Stepwise changes to a minibinder against a Senegalia massiliensis sigma-70 region 4 protein

The target was an RNA polymerase sigma-70 region 4 domain-containing protein from Senegalia massiliensis, possibly represented by just one of its domains.

Target sequence: MEIINSINDLYKMLEIWEIRLQAYEEEKKAIEKLGKFGGPKEIGAVDYSQPRVSGGGGQLDFDETLSLLHRIENHISIHEDNIKNIKSKIKSIEDKVNEFEGIDYKVVYYRDIKGMTLQQIADKLNYSKRQIERISSRNKKCI

The site combined a helical surface, bearing both hydrophobic and charged side chains, with neighbouring loop residues. The binder was a 65-residue miniprotein that met this surface with two helices.

Starting binder sequence: QSAHARQLKTYIRVTENYIRQVRERIARALRSDDPDAAEEIRYWREKLPELQRALALYRRELAAQ

Here is the predicted structure of the unmutated complex.
Amino acid sequence: MEIINSINDLYKMLEIWEIRLQAYEEEKKAIEKLGKFGGPKEIGAVDYSQPRVSGGGGQLDFDETLSLLHRIENHISIHEDNIKNIKSKIKSIEDKVNEFEGIDYKVVYYRDIKGMTLQQIADKLNYSKRQIERISSRNKKCI
Amino acid sequence: QSAHARQLKTYIRVTENYIRQVRERIARALRSDDPDAAEEIRYWREKLPELQRALALYRRELAAQ
Repeated sequence: MEIINSINDLYKMLEIWEIRLQAYEEEKKAIEKLGKFGGPKEIGAVDYSQPRVSGGGGQLDFDETLSLLHRIENHISIHEDNIKNIKSKIKSIEDKVNEFEGIDYKVVYYRDIKGMTLQQIADKLNYSKRQIERISSRNKKCI
Repeated sequence: QSAHARQLKTYIRVTENYIRQVRERIARALRSDDPDAAEEIRYWREKLPELQRALALYRRELAAQ
């Protein structure tokens, strides 16, 4: 069942990309909240509590904050596009399984990828439960 | 929504927050007897119109989407 393994790998890739996207979205929100700005120090502030900064005189200023958010937004867009492409590829392969692959592939797909019961598979494919049980038994999960 | 519109909404939110912080710093400096307060007030009062113009620009750009 090489095509089922390929679909499974694509679902695993999709999960990884979605986790990465969520991490970038969380980073964006953190930067939006923590915007600290260059300029005169606030009167009464404790200088020693501020982190050290290398370079041009201080903290992340307004322009630097927007530049960072622009870069993060670009990463978000790239990840959204890749997720869309992975979903499209999964859909294309699933459509081919439904149209061109034999009954064994369809049963394994619904059993292993969609997590359907053998009765649900029988109802969906217009087969008897006993026929689906035979097909399932002859296609034992390799992993 | 488009990626550009999402970007503009983010810029608007960050600029609004920055303006609010600047106004708060001016207000605290106005209540202070610290000799450095006058320079802080002058600096941020000069900066504030620049931020307000940027915010207006981002809002106009978003409305045109």

All structures and changes in binding described here were computed, and none was measured.

In the starting model, the beginning of binder helix 1 faced the polar target residues K28, E32, H70, E73, S77 and E80. Its middle lay against target F37, F62 and L66, and its far end reached the target loop around P40 and E42. Binder helix 2 also touched that loop, along with target F62 and L66. Each step was made on the incumbent, meaning the best design up to that point.

1. Y11F, E46R and K47Q were made together. Binder Y11, in helix 1, had rested on target L66 and hydrogen-bonded to target H70, while E46 and K47 in helix 2 had no lasting target contact. Predicted affinity was essentially unchanged, and the starting design remained the incumbent. F11 packed against both L66 and H70, and the new helix 2 residues stayed out of the interface. Binder R25 and D34 lost contacts with the target loop. The ring at position 11 seemed able to serve without its hydroxyl, although the change was not tested alone.

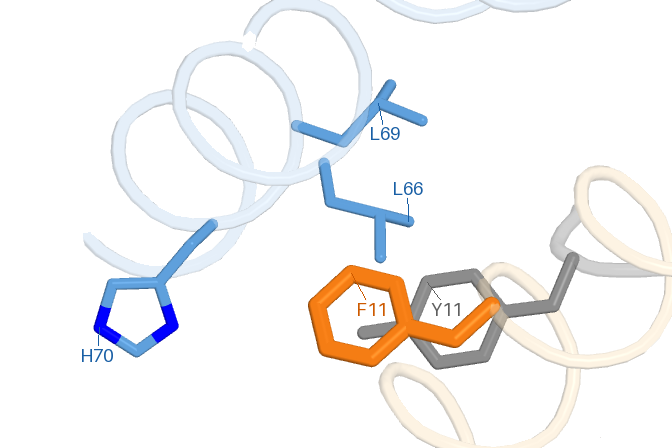
Binder Y11F beside target L66, L69 and H70, with the old side chain in gray, the new one in orange and target residues in blue. Throughout, dashed lines are the polar contacts of just the one model drawn; the text goes by what most predictions agree on, which may be fewer bonds.

2. V22A in helix 1 was paired with E40Q in helix 2. Binder V22 had no regular partner on the target, whereas E40 had hydrogen-bonded to the backbone of target I43. The modelled interface improved, and both changes were carried forward. A22 made no steady contact and Q40 only grazed target E42. Elsewhere, binder Q21 gained a hydrogen bond to the backbone of target K36 and binder A54 met target F62, while some packing on target F37 and E42 was lost. The benefit may have come from a small resettling of the helices, but neither change could be credited separately.

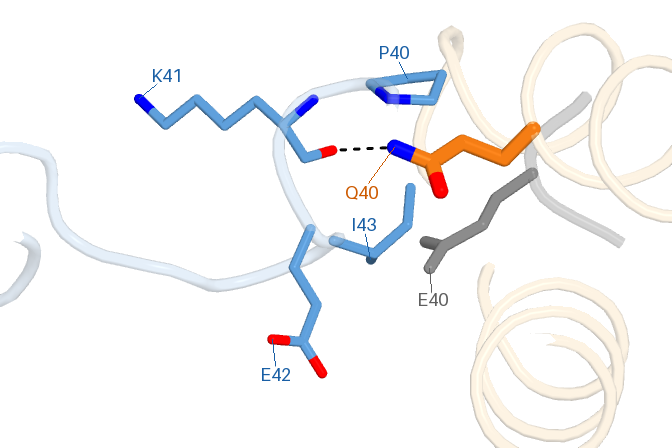
Binder E40Q with target P40, K41, E42 and I43.

3. L51Y was the only change, at a helix 2 position where leucine had packed against target F62. Predicted affinity increased, and the variant became the incumbent. Y51 kept the same partner, and its broad aromatic ring plausibly suited the phenylalanine better than a branched aliphatic chain had. Indirect effects may also have contributed: binder Y18 returned to target F37 and binder R25 formed a salt bridge with target E42, although contacts with target G35 and K36 were given up.

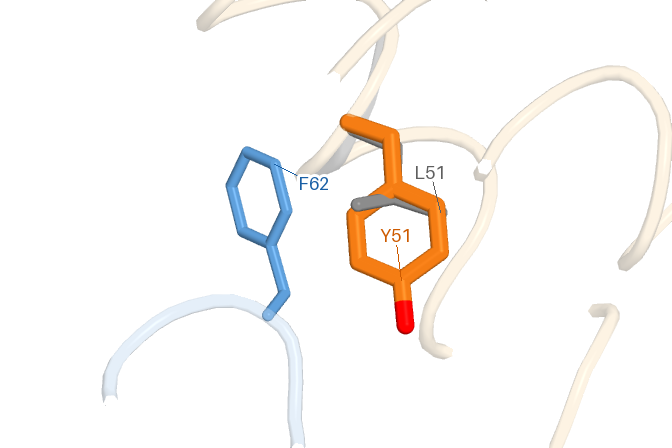
Binder L51Y next to target F62.

4. R6F replaced an arginine near the start of helix 1 that had formed salt bridges with target E73 and E80 while lying close to the positive charge of target K28. The predicted effect was strongly negative, and the incumbent was kept. The variant could not be placed on the target with confidence, so its contacts could not be read. Phenylalanine cannot pair with carboxylates, and losing that pairing probably cost far more than was gained by removing a like charge near K28.

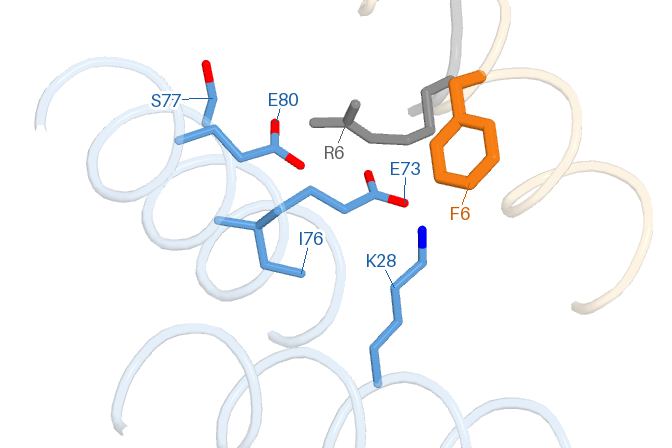
Binder R6F among target K28, E73, I76, S77 and E80.

5. This step combined R6H, Y11F and D36T. Binder R6 had paired with target E73 and E80, Y11 had contacted target L66 and H70, and D36, in the loop between the binder helices, had leaned on target I43. Predicted affinity was lower, and the changes were dropped. H6 hydrogen-bonded to target K28 but made no salt bridges, F11 packed against L66 and H70, and T36 scarcely reached I43. Histidine is shorter than arginine and mostly uncharged, which made position 6 the likeliest cause in light of steps 1 and 4.

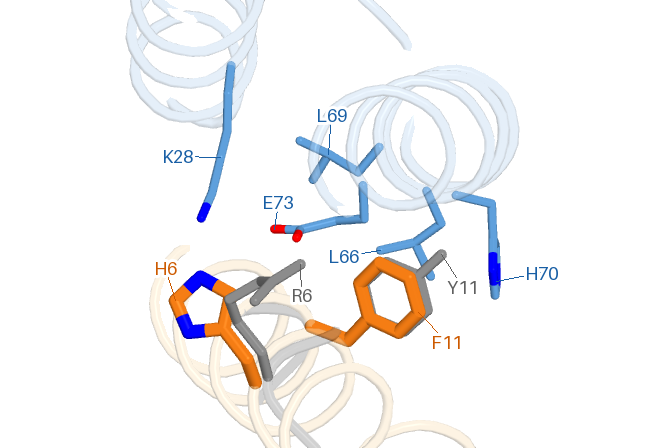
Binder R6H and Y11F with target K28, L66, L69, H70 and E73, the old binder laid onto the new pose.

6. T15S, I41L and W44N came next. In helix 1, binder T15 had touched target F62. In helix 2, I41 had no steady target contact, and W44 had covered target G38, G39 and P40. The combination was predicted to be helpful and became the incumbent. S15 still touched F62, L41 remained off the target, and N44 only brushed target F37. Binder Y43 took over packing on F37 from binder Y18 and Q21, while in the binder loop S32 reached target I43 and D36 formed a salt bridge with target K41. These rearrangements may have outweighed the lost tryptophan packing, but the responsible change was not isolated.

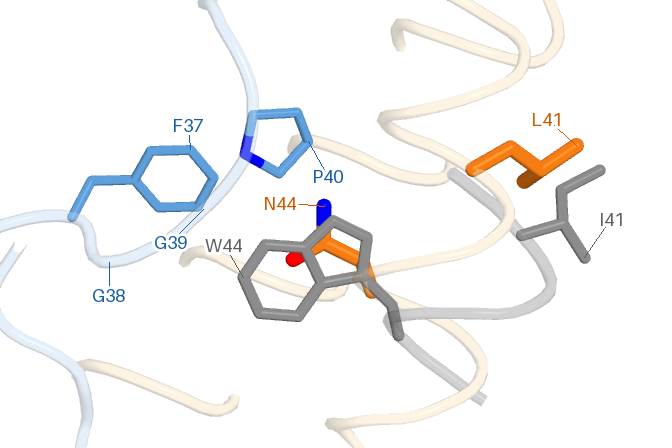
Binder W44N and I41L with target F37, G38, G39 and P40.

7. R6Y was made with E39Q. Binder R6 had been salt-bridged to target E73 and E80 and hydrogen-bonded to target S77, and E39 in helix 2 had lain against target P40. The modelled interface deteriorated sharply, leaving the incumbent in place. Y6 offered only a hydrogen bond to target K28. Q39 kept its contact with P40, and binder Y43 came away from target F37. As with histidine, a bond to K28 appeared to be a poor substitute for arginine's hold on the acidic patch.

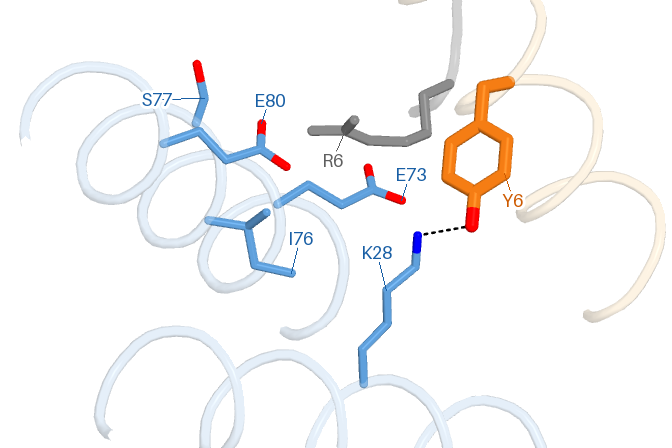
Binder R6Y with target K28, E73, I76, S77 and E80.

8. D34Y and E39Q each removed a negative charge from the binder. D34, in its loop, had packed against target I43, and E39 against target P40. The pair was predicted to be harmless but brought no clear gain, so it was not adopted. Y34 hydrogen-bonded to target E42 and lay on target G44, while Q39 had no lasting contact. Binder Q21 regained target F37, but the links from binder R6 to target S77, S32 to target I43 and D36 to target K41 disappeared. Gains and losses seemed to cancel.

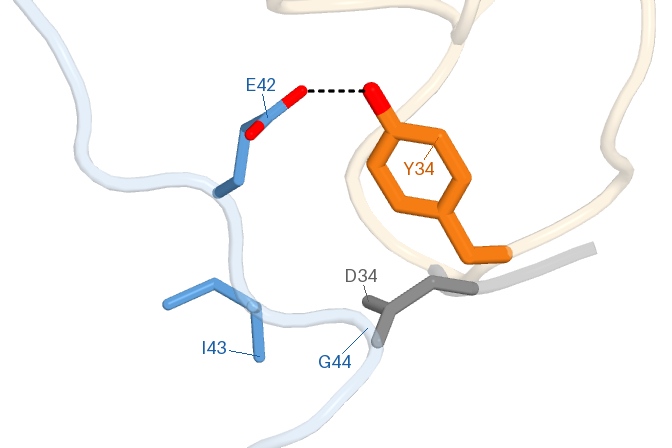
Binder D34Y beside target E42, I43 and G44.

9. R6K, V14F and A37L were introduced together. Binder R6 had engaged target E73, S77 and E80, V14 in the middle of helix 1 had sat on target L66, and A37 in helix 2 had made marginal contact with target I43. Predicted affinity decreased greatly, and none was retained. Neither K6 nor L37 held a steady contact. F14 spread over target T65, L66 and L69, and the pose shifted: binder Y18 and Q21 gained contacts with the target loop, while binder Q7 and T10 lost their bonds to target H70 and K28. Lysine may have lacked arginine's reach and forked hydrogen-bonding end, or the bulky F14 may have displaced the helix.

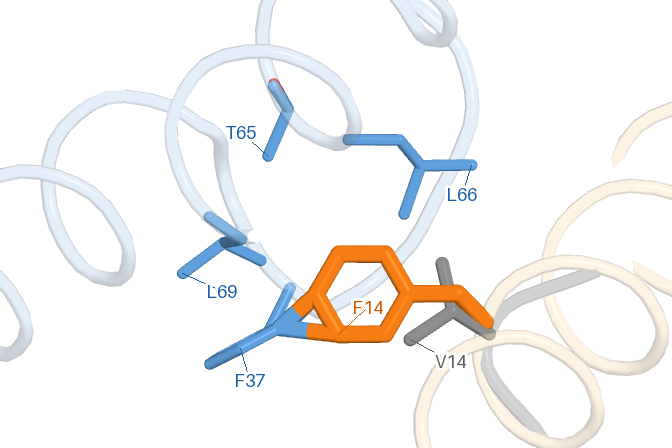
Binder V14F with target F37, T65, L66 and L69, the old binder laid onto the new pose.

10. Y18L was combined with E39A. Binder Y18, in helix 1, had packed against target F62 and hydrogen-bonded to target T65, and E39 had touched target P40. The pair was predicted to be very harmful, and the incumbent stood. No reliable binding pose emerged. Because the P40 contact had been lost in step 8 without evident cost, suspicion fell mainly on Y18L, which removed both an aromatic ring and a hydroxyl. An effect of the alanine could not be excluded.

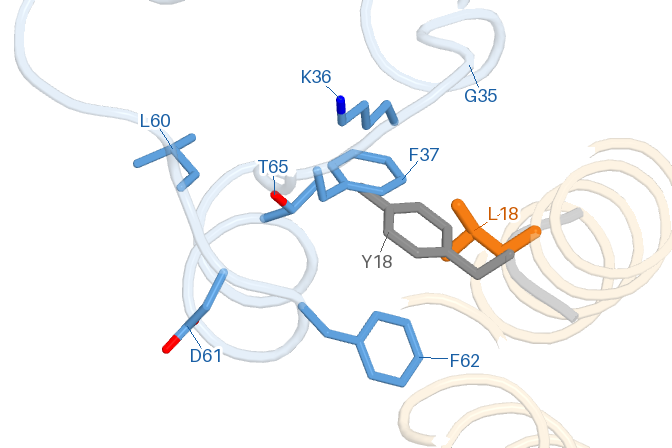
Binder Y18L with target G35, K36, F37, L60, D61, F62 and T65.

11. Q7K was tested alone. Binder Q7, early in helix 1, had hydrogen-bonded to target H70 and packed against target E73. The predicted effect was neutral, and the incumbent did not change. K7 still lay along E73 and hydrogen-bonded to target N74 instead. Binder T10 gained a bond to E73 and binder D34 one to the backbone of target G44, while binder R6 lost its packing on E73. Lysine formed no salt bridge despite the nearby acid, so one long polar side chain apparently just stood in for another.

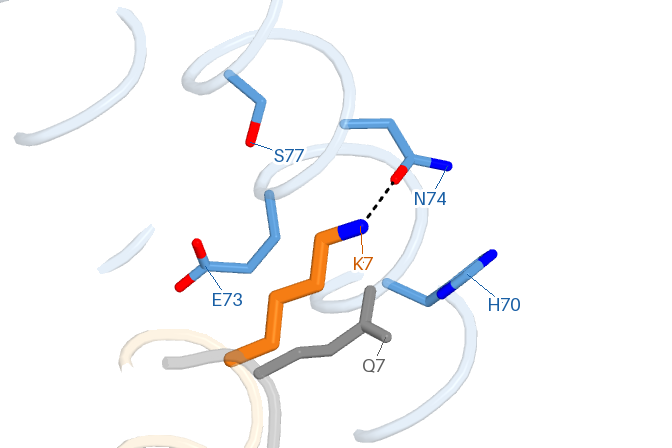
Binder Q7K near target H70, E73, N74 and S77.

12. T10E altered a helix 1 threonine that had packed against target K28 and E32 and hydrogen-bonded to the lysine. Predicted affinity decreased, and threonine was kept. E10 placed its negative charge close to target E32 and formed no salt bridge with K28. Binder R6 also lost its packing on target E73 and its bond to target S77, although binder V14 gained target T65. Repulsion from E32 was the likely cause, suggesting that a small neutral side chain fitted better between these opposite charges.

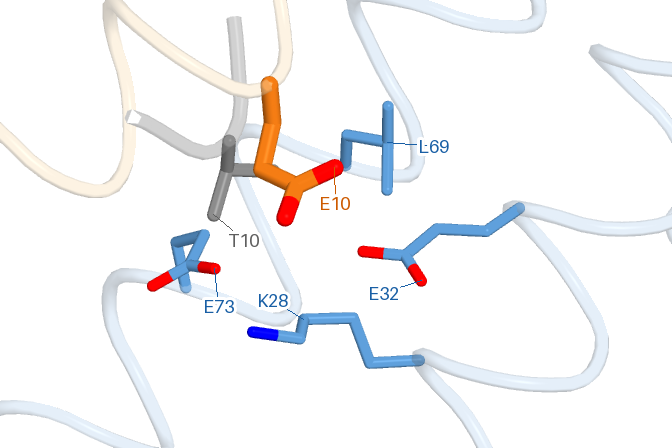
Binder T10E with target K28, E32, L69 and E73.

13. Y43W and Y51D replaced two tyrosines in helix 2. Binder Y43 had rested on target F37, G39 and P40, and Y51 on target F62. Predicted affinity was far lower, and the variant was set aside. Its placement on the target was too uncertain for contacts to be assigned. Putting a short, charged aspartate against the hydrophobic F62 was a plausible cause, since burying a carboxylate is costly, but this step could not separate that from the tryptophan's effect.

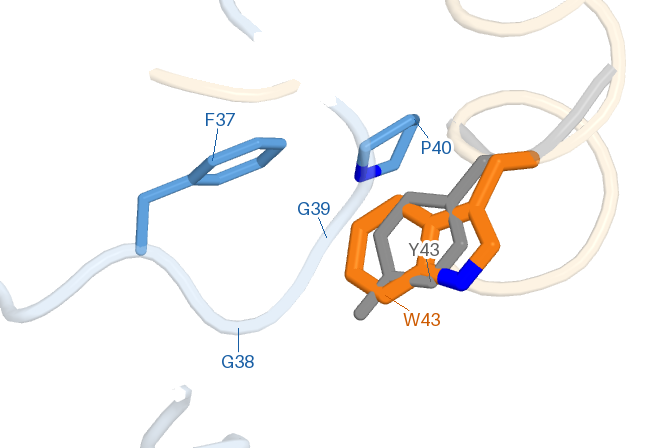
Binder Y43W with target F37, G38, G39 and P40, the variant laid onto the earlier design's pose.

14. V14L, Y43W and Y51W each enlarged a binder side chain. V14 had touched target L66, Y43 target F37, G39 and P40, and Y51 target F62. The modelled interface deteriorated, so the incumbent was retained. L14 reached target F62, T65, L66 and L69, W43 exchanged target F37 for G38, and W51 stayed on F62. Binder Q7 switched its hydrogen bond from target H70 to N74, and binder T10 left target E32 and bonded to target E73. Wider contact did not bring a better prediction, perhaps because the added bulk disturbed the seating of helix 1. No single change could be blamed.

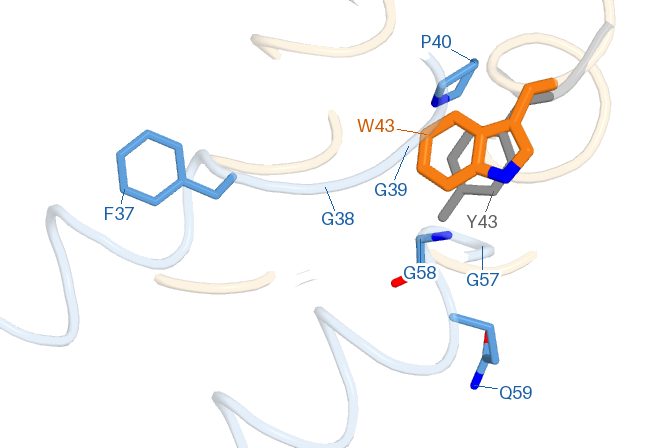
Binder Y43W with target F37 to P40 and G57 to Q59.

15. Q7K was tried again, now with P49T and with N44W, which restored the starting residue. Binder Q7 had contacted target H70 and E73, N44 had only skimmed target F37, and P49 in helix 2 had no steady target contact. Predicted affinity was higher, and all three changes entered the incumbent. K7 lay against E73, W44 packed against target P40, and T49 stayed off the target. The pose shifted, bringing binder T10, V14 and N17 into contact with target E73, T65 and K36 respectively, at the expense of some packing elsewhere. Since Q7K alone had been neutral, the gain probably required at least one of the other changes. Tryptophan offers a flat face to a proline ring, and removing the binder's own proline may have made helix 2 more regular.

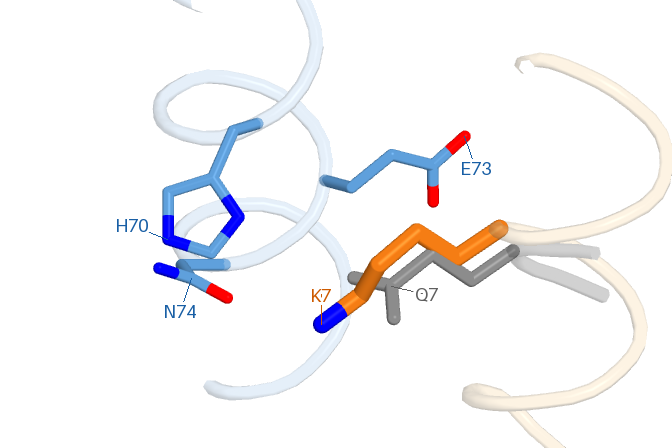
Binder Q7K with target H70, E73 and N74.

16. A3H and R25F were made at opposite ends of helix 1. Binder A3 had hardly reached target S77, whereas R25 had packed against target P40, hydrogen-bonded to its backbone and formed a salt bridge with target E42. The predicted effect was negative, and neither change was kept. H3 packed against target S77, E80 and D81 and hydrogen-bonded to the acids. F25 lay on target G39 and P40 with no polar bonds, and binder Y18 lost contact with those same residues. Losing the arginine's interactions probably outweighed whatever the histidine added.

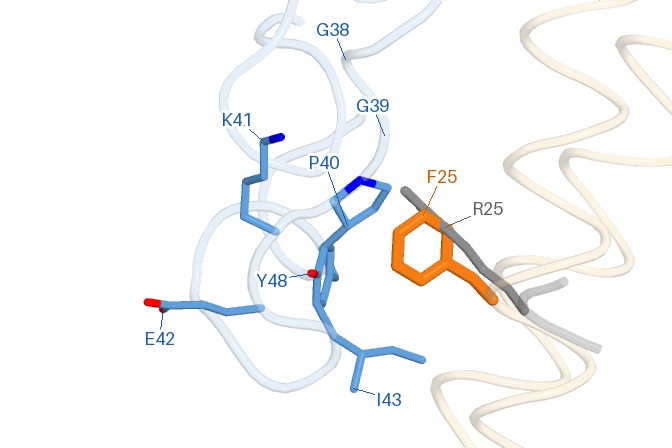
Binder R25F with target G38 to I43 and Y48.

17. N17L was paired with E39H. Binder N17, in helix 1, had packed against target K36, and E39 had only a faint contact with target I43. Predicted affinity decreased steeply, and the incumbent was unchanged. L17 merely grazed target E32 and L34, and H39 had no lasting contact. Binder V14 lost target F62, T65 and L66, and both it and binder T10 met target L69 instead. That pattern suggested that helix 1 had loosened from the hydrophobic patch, although the contacts did not explain how either change caused it.

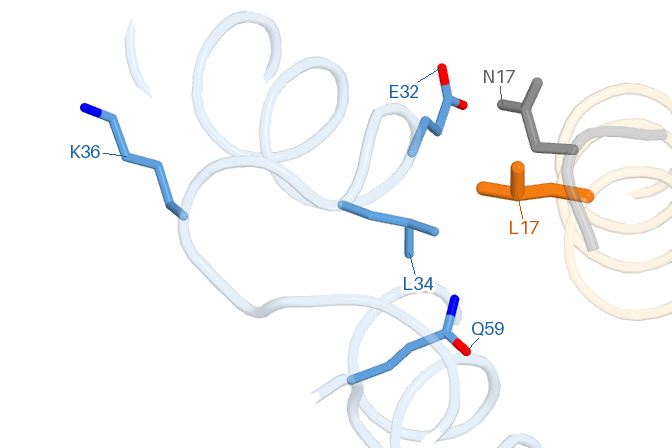
Binder N17L with target E32, L34, K36 and Q59.

The best design overall was the incumbent from step 15. It carried Q7K, T15S, V22A, E40Q, I41L, P49T and L51Y, with position 44 back at tryptophan. Its predicted affinity was far higher than that of the start, and its interface was modelled with confidence.

Final binder sequence: QSAHARKLKTYIRVSENYIRQARERIARALRSDDPDAAEQLRYWREKLTEYQRALALYRRELAAQ

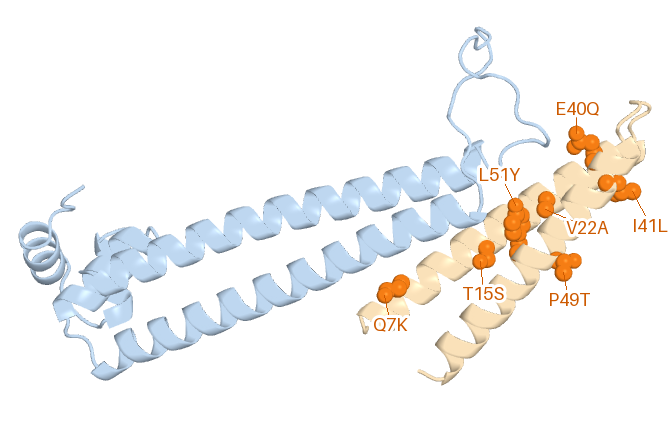
The whole final complex, with the target in pale blue, the binder in pale orange and side chains that differ from the start as orange spheres.

Taken together, the predictions favored a binder that covered target F62, T65 and L66 with a mixture of small and aromatic side chains. Binder V14 and S15 sat at the centre, joined by Y11, Y18, Y51, A54 and Y58. Tyrosine at 51 was the only improvement isolated by a single change, and Y18 supplied both broad packing and hydrogen bonds to target T65 and the L60 backbone.

On either side of that core, the predictions favored arginine: binder R6 for target E73, S77 and E80 and, on thinner evidence, binder R25 for target P40 and E42. Binder position 10 was better served by a small neutral polar residue, while position 7 accepted glutamine or lysine and position 11 appeared to accept tyrosine or phenylalanine. The preference at position 44 remained unresolved, because tryptophan was both removed and restored in steps that improved the model.

The clearest things to avoid, according to the predictions, were replacing binder R6 and placing an acid at binder position 10. Larger residues at 14, leucine at 17 or 18, phenylalanine at 25, tryptophan at 43 and aspartate at 51 also accompanied lower predicted affinity, though each was tested only alongside other changes.